# Design review of a nanobody against an anti-sigma factor antagonist

The site posed a mixed chemical problem: its helices presented leucine, valine, phenylalanine and isoleucine side chains right beside an arginine and a lysine. A binder had to cover a greasy surface while accommodating two long, positively charged neighbors.

The target was the anti-sigma factor antagonist of Aquamicrobium aerolatum: MSITFDKTDKALIVGLQGRLDSTNSAAVEKEIFEQLGSDHVVMDVSRLDYISSAGLRVVLVVAKKLQRDGGKFILSGMQPHIRDVFDISGFLSILTTADNRDAALGQL

The starting binder was a nanobody (VHH): QVQLVESGGGLVQPGGSLRLSCAASGFTGYAGAMGWFRQDPGKEREFVAALSLSDGSTAYADSVKGRFTISRDNAKNTLYLQMNNPKPEDTAVYYCARGFFDFDSFRNGEEPYWGQGTQVTVSS

Modelled complex:
Amino acid sequence: MSITFDKTDKALIVGLQGRLDSTNSAAVEKEIFEQLGSDHVVMDVSRLDYISSAGLRVVLVVAKKLQRDGGKFILSGMQPHIRDVFDISGFLSILTTADNRDAALGQL
Amino acid sequence: QVQLVESGGGLVQPGGSLRLSCAASGFTGYAGAMGWFRQDPGKEREFVAALSLSDGSTAYADSVKGRFTISRDNAKNTLYLQMNNPKPEDTAVYYCARGFFDFDSFRNGEEPYWGQGTQVTVSS
């Protein structure tokens, strides 16, 4: 599991790579919250291969934080099997999504 | 847009009954739970009842078990809380909630989507 942060003029881009599960979700959440500010967020999951319910909770907590603060949160780049997990869980009805980073930035 | 809209709150006498409704719209998926929480002013929200969206199983807080019944009309996408034999201690704002995880996460109030709430007052 690795995280990248790329602060642009439009948004903070949070890149997730590998597996997001109960073994790392608390640390990932903490690291993301340390980087949050007043920016919009694009969470790029194009290199995420696995997500558990603990991982879904991290995504939801970040998205709700942005909503409370008046910022935008966009989830981008879901591979088909990752998208299926979000779909079954009902998250696609409450999240803004995009096909890739560029599409996400274009929605801001 | 997703929405949870509570209704049916109001004044009720001890020993009477009241039915709360929660109309849900825009949500997708069949995992997780829906249910009810309540909150007194200045206190944390407390769990009241839950219904699993996958299998229809239910859970209740000990304080309401045997008096309140949770149910769902899938055709109307509406959740109900039947409040029988209410007590003054049941006075609170009641919130409908949609949780996306397991029952334990829902009972603990872990990141559900909340409605706006409806006031229930049981006369003392």
């Amino acid at each position: 599991m690795s995280i990248t942060f790329d602060k642009t003029d439009k948004a903070l881009i949070v890149g997730l790579q590998g597996r997001l599960d109960s073994t790392n979700s608390a640390a990932v959440e903490k690291e993301i919250f340390e980087q949050l500010g007043s920016d919009h967020v694009v969470m790029d999951v194009s290199r995420l291969d696995y997500i558990s319910s603990a991982g879904l909770r991290v995504v939801l907590v970040v998205a709700k934080k942005l909503q409370r603060d008046g910022g935008k949160f966009i989830l981008s780049g879901m591979q088909p099997h990752i998208r299926d997990v979000f779909d079954i869980s009902g998250f696609l009805s409450i999240l803004t999504t995009a096909d890739n980073r560029d599409a996400a930035l274009g929605q801001l | 847009q997703v929405q949870l809209v509570e209704s049916g709150g109001g004044l009720v006498q001890p020993g009477g009954s009241l039915r709360l409704s929660c109309a849900a719209s825009g949500f997708t998926g069949y995992a997780g739970a829906m249910g009810w929480f309540r909150q007194d002013p200045g206190k944390e929200r407390e769990f009241v009842a839950a219904l699993s969206l996958s299998d229809g199983s239910t859970a209740y807080a000990d304080s309401v078990k045997g008096r309140f019944t949770i149910s769902r009309d899938n055709a109307k996408n509406t959740l109900y809380l039947q409040m029988n034999n209410p007590k003054p201690e049941d006075t609170a704002v009641y919130y409908c909630a949609r949780g996306f995880f397991d029952f334990d996460s829902f009972r603990n109030g872990e990141e559900p989507y909340w409605g706006q709430g409806t006031q229930v007052t049981v006369s003392s």

All structures were modeled, so every effect on binding should be read as a prediction rather than a measurement. Numbering is sequential along each chain and follows no antibody scheme. Each round mutated the parent, meaning the best binder up to that point.

1. The binder mutations p.Thr28His and p.Phe101Glu replaced a CDR1 threonine hydrogen-bonded to target Ser93 and a CDR3 ring lying against target Leu56, Arg57, Leu60 and Phe91. Predicted affinity turned out lower, and the starting design remained the parent. No reliable pose emerged, but a carboxylate probably suited that largely nonpolar patch poorly, despite the arginine.

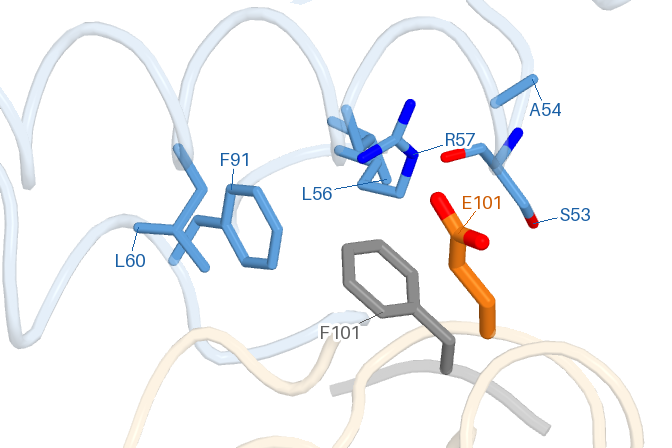
Mutation p.Phe101Glu is shown near target Leu56, Arg57, Leu60 and Phe91, with the old side chain gray, the new one orange and target residues blue. These views use one predicted model apiece and draw its polar contacts as dashes; the text counts only contacts that most of the models share.

2. In p.Gly29Asn and p.Phe100Val, the glycine had grazed target Asp87, Ile88 and Gly90, and the phenylalanine had covered target Gly90, Phe91 and Ile94. The modeled interaction suffered. The variant could not be placed with confidence; valine may have been too short, or asparagine too bulky.

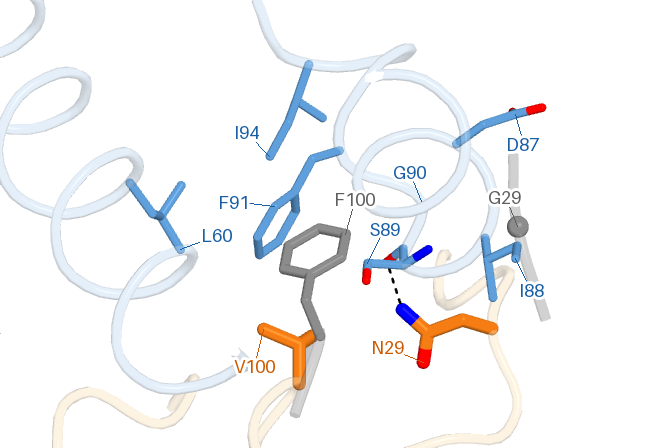
Mutations p.Phe100Val and p.Gly29Asn are shown with target Asp87 through Phe91 and Ile94.

3. The mutations p.Phe100Met, p.Phe101Leu and p.Pro112Asn replaced both CDR3 rings on the hydrophobic patch, plus a proline with a backbone hydrogen bond to target Lys64. They were expected to raise affinity greatly, and the variant became the parent. Met100 and Asn112 preserved the earlier contacts, while Leu101 rested on target Arg57 and Leu60. Binder Ala31 gained target Ser89, binder Val2 left target Ser93, and binder Glu111 lost its salt bridge to target Lys64. Flexible aliphatic chains may have fitted better than adjacent rings, though no mutation was isolated.

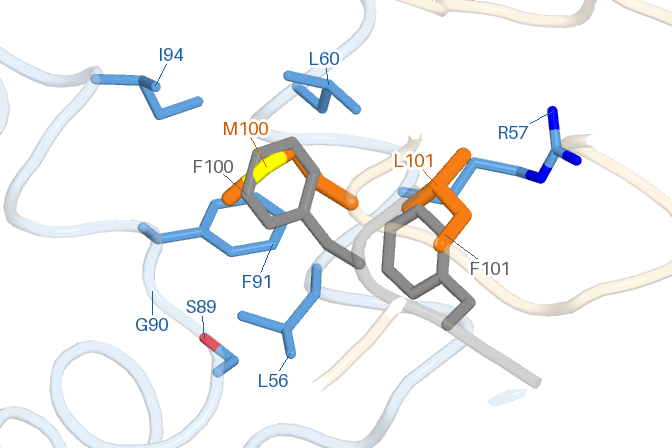
Mutations p.Phe100Met and p.Phe101Leu are shown with target Arg57, Leu60, Phe91 and Ile94.

4. The pair p.Gly29Ser and p.Glu110Asp altered the glycine skimming target Ile88 and a glutamate salt-bridged to target Arg57. With both applied, binding was predicted to weaken. Ser29 made no lasting contact. Asp110 kept the bridge and binder Glu111 regained its own, but binder Ser105 lost its hydrogen bond to target Arg57, suggesting a disturbed arrangement around the arginine.

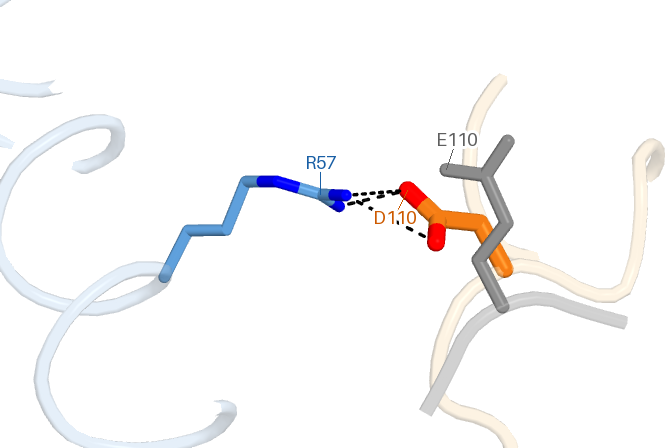
Mutation p.Glu110Asp is shown with target Arg57.

5. In p.Phe27Thr and p.Thr28Lys, the old residues had leaned on target Ile94 and Ser93, respectively. Computed affinity came out lower. Lys28 retained the packing and backbone hydrogen bond, and binder Glu111 again bridged to target Lys64, but Thr27 only brushed the surface. Lost cover over target Ile94 was a plausible cost.

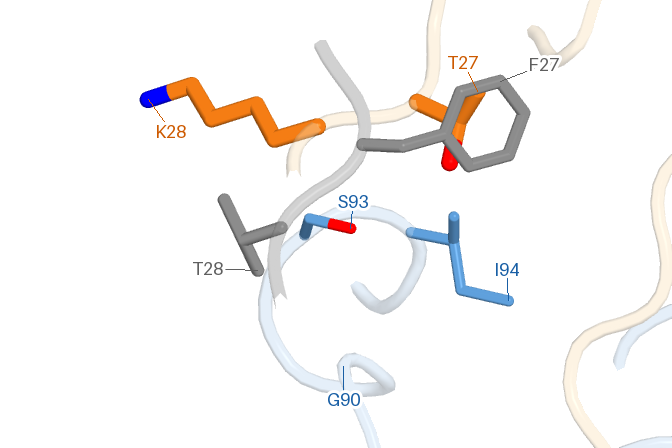
Mutations p.Thr28Lys and p.Phe27Thr are shown with target Gly90, Ser93 and Ile94.

6. The mutations p.Thr28Asn and p.Glu110Gln changed the partners of target Ser93 and Arg57. The predicted interaction suffered. Asn28 held the threonine's contacts, whereas Gln110 hardly reached the arginine and binder Ala31 slipped off target Ser89. Neutralizing the salt bridge probably contributed.

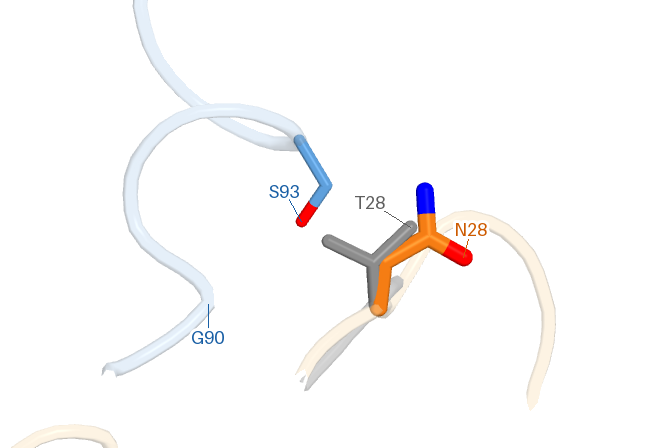
Mutation p.Thr28Asn is shown with target Gly90 and Ser93.

7. Before p.Phe27Trp and p.Leu101Ser, the phenylalanine had touched target Ile94, and the leucine target Arg57 and Leu60. The pair was expected to lower affinity sharply. No dependable complex was obtained. Serine likely left hydrophobic surface uncovered, and tryptophan may have crowded its neighbors.

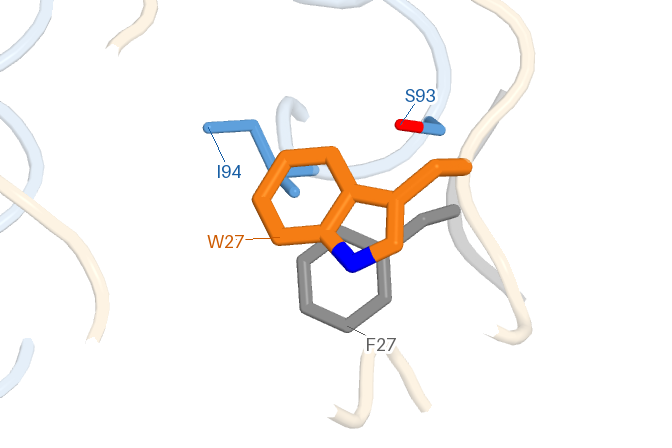
Mutation p.Phe27Trp is shown with target Ser93 and Ile94.

8. The set p.Gly26Pro, p.Gly29Asn and p.Glu110Arg replaced glycines lying lightly by target Ser93 and Ile88, along with the acid paired with target Arg57. Once these were applied, modeled binding weakened greatly. The pose was uncertain, but facing arginines could have repelled each other, and losing the glycines could have strained CDR1.

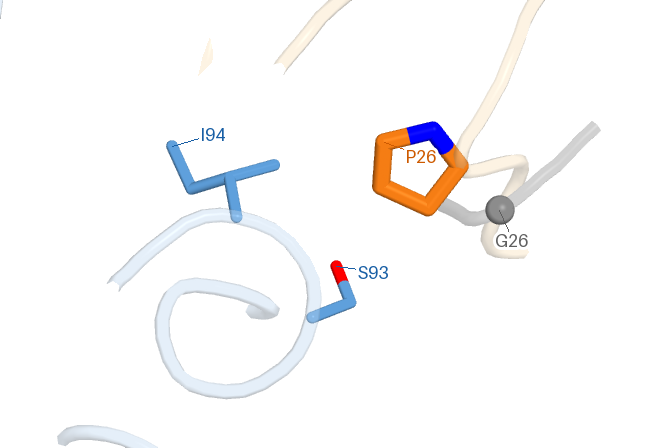
Mutation p.Gly26Pro is shown with target Ser93 and Ile94.

9. In p.Thr28Asn, p.Ala31Asp and p.Glu111Asp, the threonine had met target Ser93, the alanine target Ser89, and the glutamate target Leu60, Val61 and Lys64. Predicted affinity turned out much lower. Asn28 kept its contacts, binder Gly26 gained a backbone hydrogen bond to target Ser93, and Asp31 made only glancing contact. Asp111 formed a salt bridge to target Arg57 and a backbone hydrogen bond to target Lys64, but gave up the packing. Added polar bonds apparently did not repay the lost nonpolar contact.

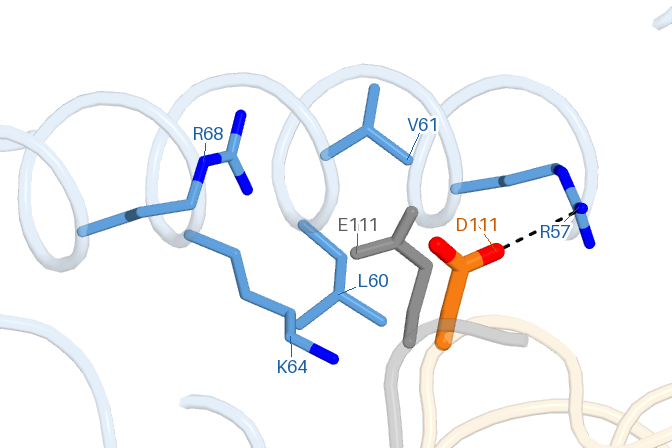
Mutation p.Glu111Asp is shown with target Arg57, Leu60, Val61 and Lys64.

10. The mutations p.Tyr30Lys and p.Ala31Lys replaced a tyrosine that scarcely met target Ile88 and the alanine against target Ser89. The computed interaction benefited, and both lysines entered the parent. Lys30 formed a backbone-to-backbone hydrogen bond with target Ile88, while Lys31 only skimmed target Ile88 and Ser89. Neither made a salt bridge, so the gain may have reflected loop positioning.

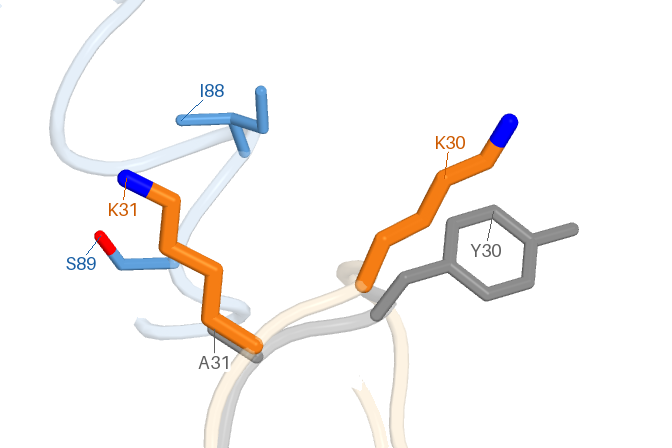
Mutations p.Ala31Lys and p.Tyr30Lys are shown with target Ile88 and Ser89.

11. The set p.Gly29Gln, p.Asn112Val and p.Tyr113Phe changed the glycine beside target Asp87 through Gly90, the asparagine bonded to target Lys64, and a tyrosine on target Ile94. It was expected to reduce affinity substantially. Without a trustworthy pose, contacts could not explain the loss.

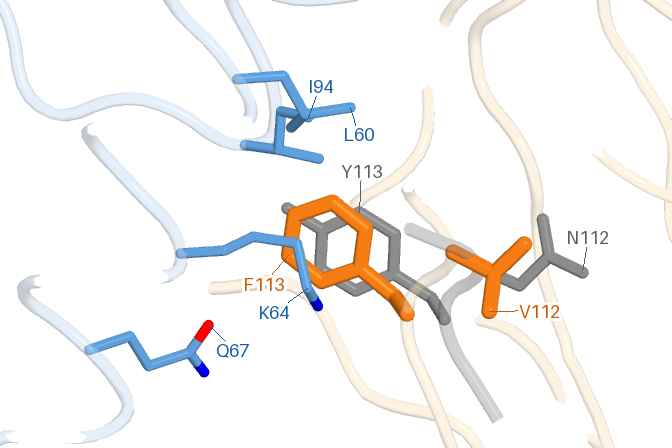
Mutations p.Tyr113Phe and p.Asn112Val are shown with target Leu60, Lys64, Gln67 and Ile94.

12. The pair p.Phe27Leu and p.Gly29Ala replaced the ring on target Ile94 and the glycine bordering target Asp87 through Gly90. With these in place, binding was predicted to weaken markedly. Leu27 had no stable partner, Ala29 just grazed target Ser93, and binder Thr28 and Lys30 lost their hydrogen bonds. Binder Gln1, Val2 and Lys31 instead engaged target Ile94, Gln67 and Ser89, respectively. CDR1 appeared to have shifted out of its seat.

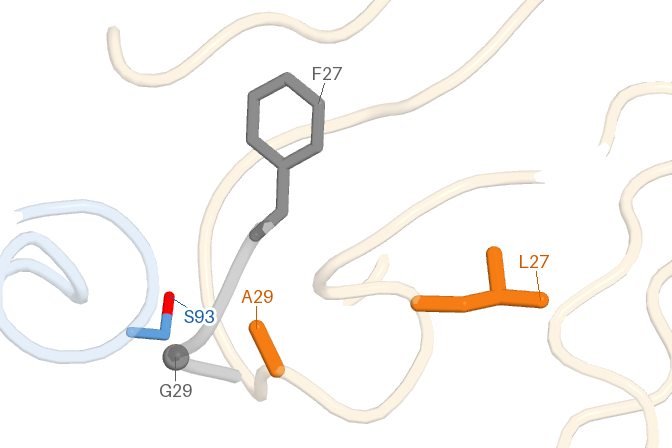
Mutations p.Gly29Ala and p.Phe27Leu are shown with target Ser93, with the old binder laid onto the new pose.

13. In p.Met100Asp and p.Leu101Phe, the methionine had covered target Leu60, Gly90, Phe91 and Ile94, and the leucine target Arg57 and Leu60. Modeled affinity came out far lower. No convincing pose was found. Since the starting design had accommodated Phe101, burying a charge at binder position 100 was the likelier problem.

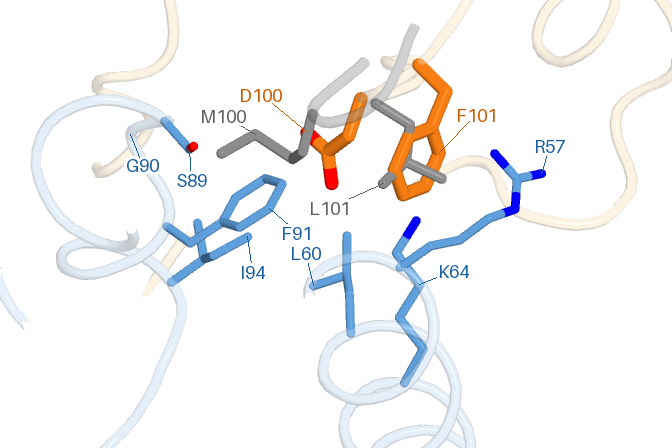
Mutations p.Met100Asp and p.Leu101Phe are shown with target Arg57, Leu60, Phe91 and Ile94.

14. The mutations p.Phe27Ile, p.Thr28Gln and p.Leu101Ile altered residues touching, in turn, target Ile94, Ser93, and Arg57 with Leu60. The predicted interaction suffered badly. Those contacts survived, and Ile101 also reached target Ser53. However, binder Ser105 and Glu110 lost their bonds to target Arg57, while binder Glu111 exchanged packing on target Leu60 for a bridge to target Lys64. Isoleucine's branching near the backbone may have displaced the arginine.

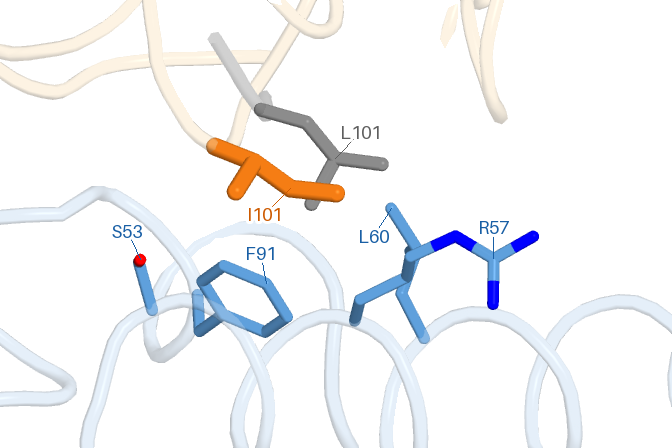
Mutation p.Leu101Ile is shown with target Ser53, Arg57, Leu60 and Phe91.

15. The set p.Thr28Asp, p.Leu101Tyr and p.Tyr113Asn replaced the threonine on target Ser93, the leucine on target Arg57 and Leu60, and the tyrosine on target Ile94. It was expected to lower affinity steeply. Placement was unreliable, though greater polarity over the hydrophobic patch offered a possible reason.

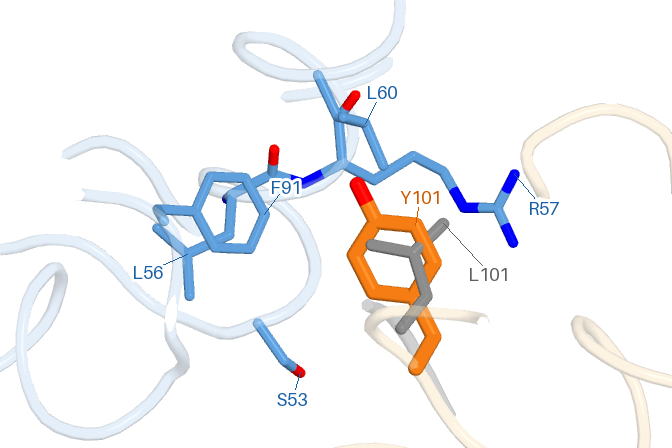
Mutation p.Leu101Tyr is shown with target Leu56, Arg57, Leu60 and Phe91, with the variant laid onto the parent's pose.

16. In p.Ser52Leu and p.Glu111Leu, the CDR2 serine had lacked a consistent contact, while the glutamate had lain along target Leu60, Val61 and Lys64, with a backbone hydrogen bond to the lysine. With both applied, binding was predicted to strengthen, and the variant became the parent. Leu111 lost that bond but kept the packing and extended it to target Arg57. Binder Leu101 gained target Phe91, and binder Tyr113 gained target Lys64. Leu52 still had no regular partner, so better nonpolar cover by Leu111 was the likelier, though untested, explanation.

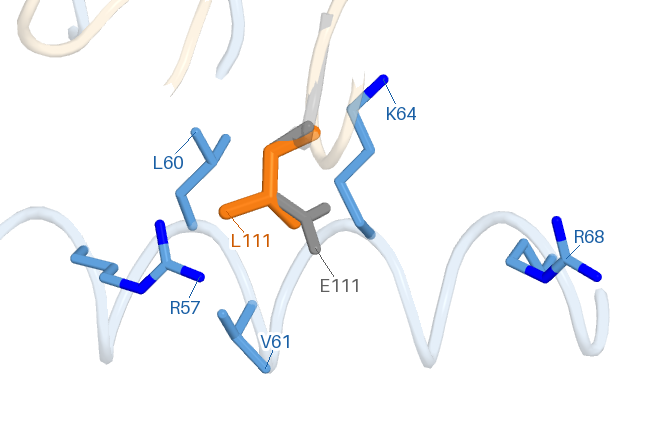
Mutation p.Glu111Leu is shown with target Arg57, Leu60, Val61 and Lys64.

17. The mutations p.Met100Phe, p.Leu101Phe and p.Leu111Glu restored starting residues where the parent covered the target's hydrophobic patch, including Leu56, Leu60, Val61, Phe91 and Ile94. Computed affinity turned out lower. Both rings kept their predecessors' partners, and binder Val2 and Lys31 gained contacts with target Ser93 and Ile88. Glu111 bridged to target Arg57 but no longer covered target Val61 or Lys64, again suggesting that packing mattered more here than another charge pair.

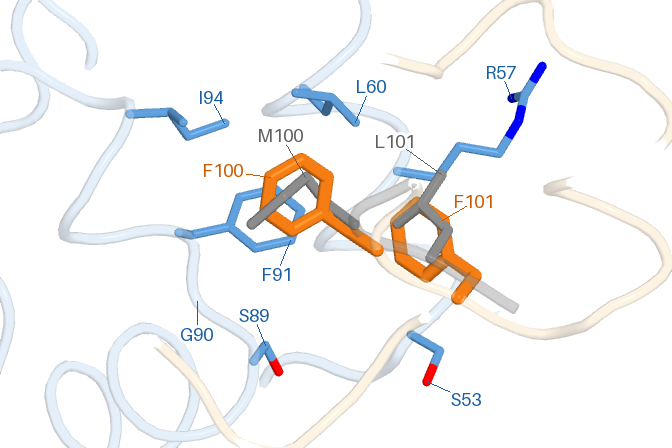
Mutations p.Leu101Phe and p.Met100Phe are shown with target Arg57, Leu60, Phe91 and Ile94.

The best design came from round 16 and was predicted to bind far better than the start, with a confidently modeled interface. It carried p.Tyr30Lys, p.Ala31Lys, p.Ser52Leu, p.Phe100Met, p.Phe101Leu, p.Glu111Leu and p.Pro112Asn.

Its sequence was: QVQLVESGGGLVQPGGSLRLSCAASGFTGKKGAMGWFRQDPGKEREFVAALLLSDGSTAYADSVKGRFTISRDNAKNTLYLQMNNPKPEDTAVYYCARGMLDFDSFRNGELNYWGQGTQVTVSS

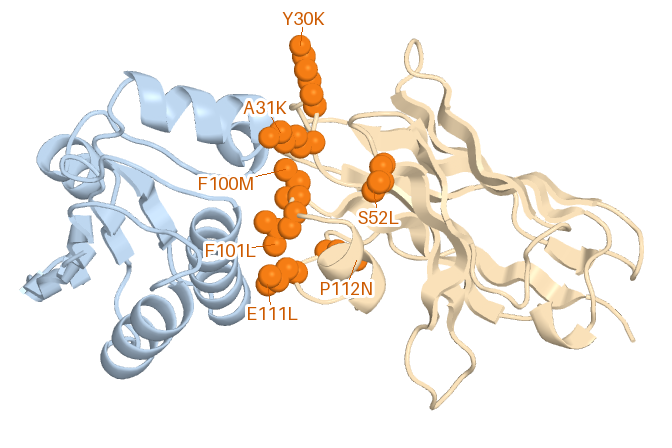
The final complex is shown with the target pale blue, the binder pale orange and side chains differing from the start as orange spheres.

Because mutations always came in groups, preferences at single positions remained inferences. The predictions favored an aliphatic CDR3 core: binder Met100 over target Gly90, Phe91 and Ile94, with binder Leu101 and Leu111 around target Leu60 and along the neighboring basic side chains. They also favored holding target Arg57 with binder Glu110 and Ser105, and flanking target Ile94 with the rings of binder Phe27 and Tyr113. Backbone hydrogen bonds secured the rim, linking binder Thr28, Lys30 and Asn112 to target Ser93, Ile88 and Lys64, respectively. The predictions disfavored variants that put acidic, small or beta-branched residues at binder positions 100 or 101, enlarged binder Gly29, replaced either flanking ring, or shortened, neutralized or reversed the charge of binder Glu110.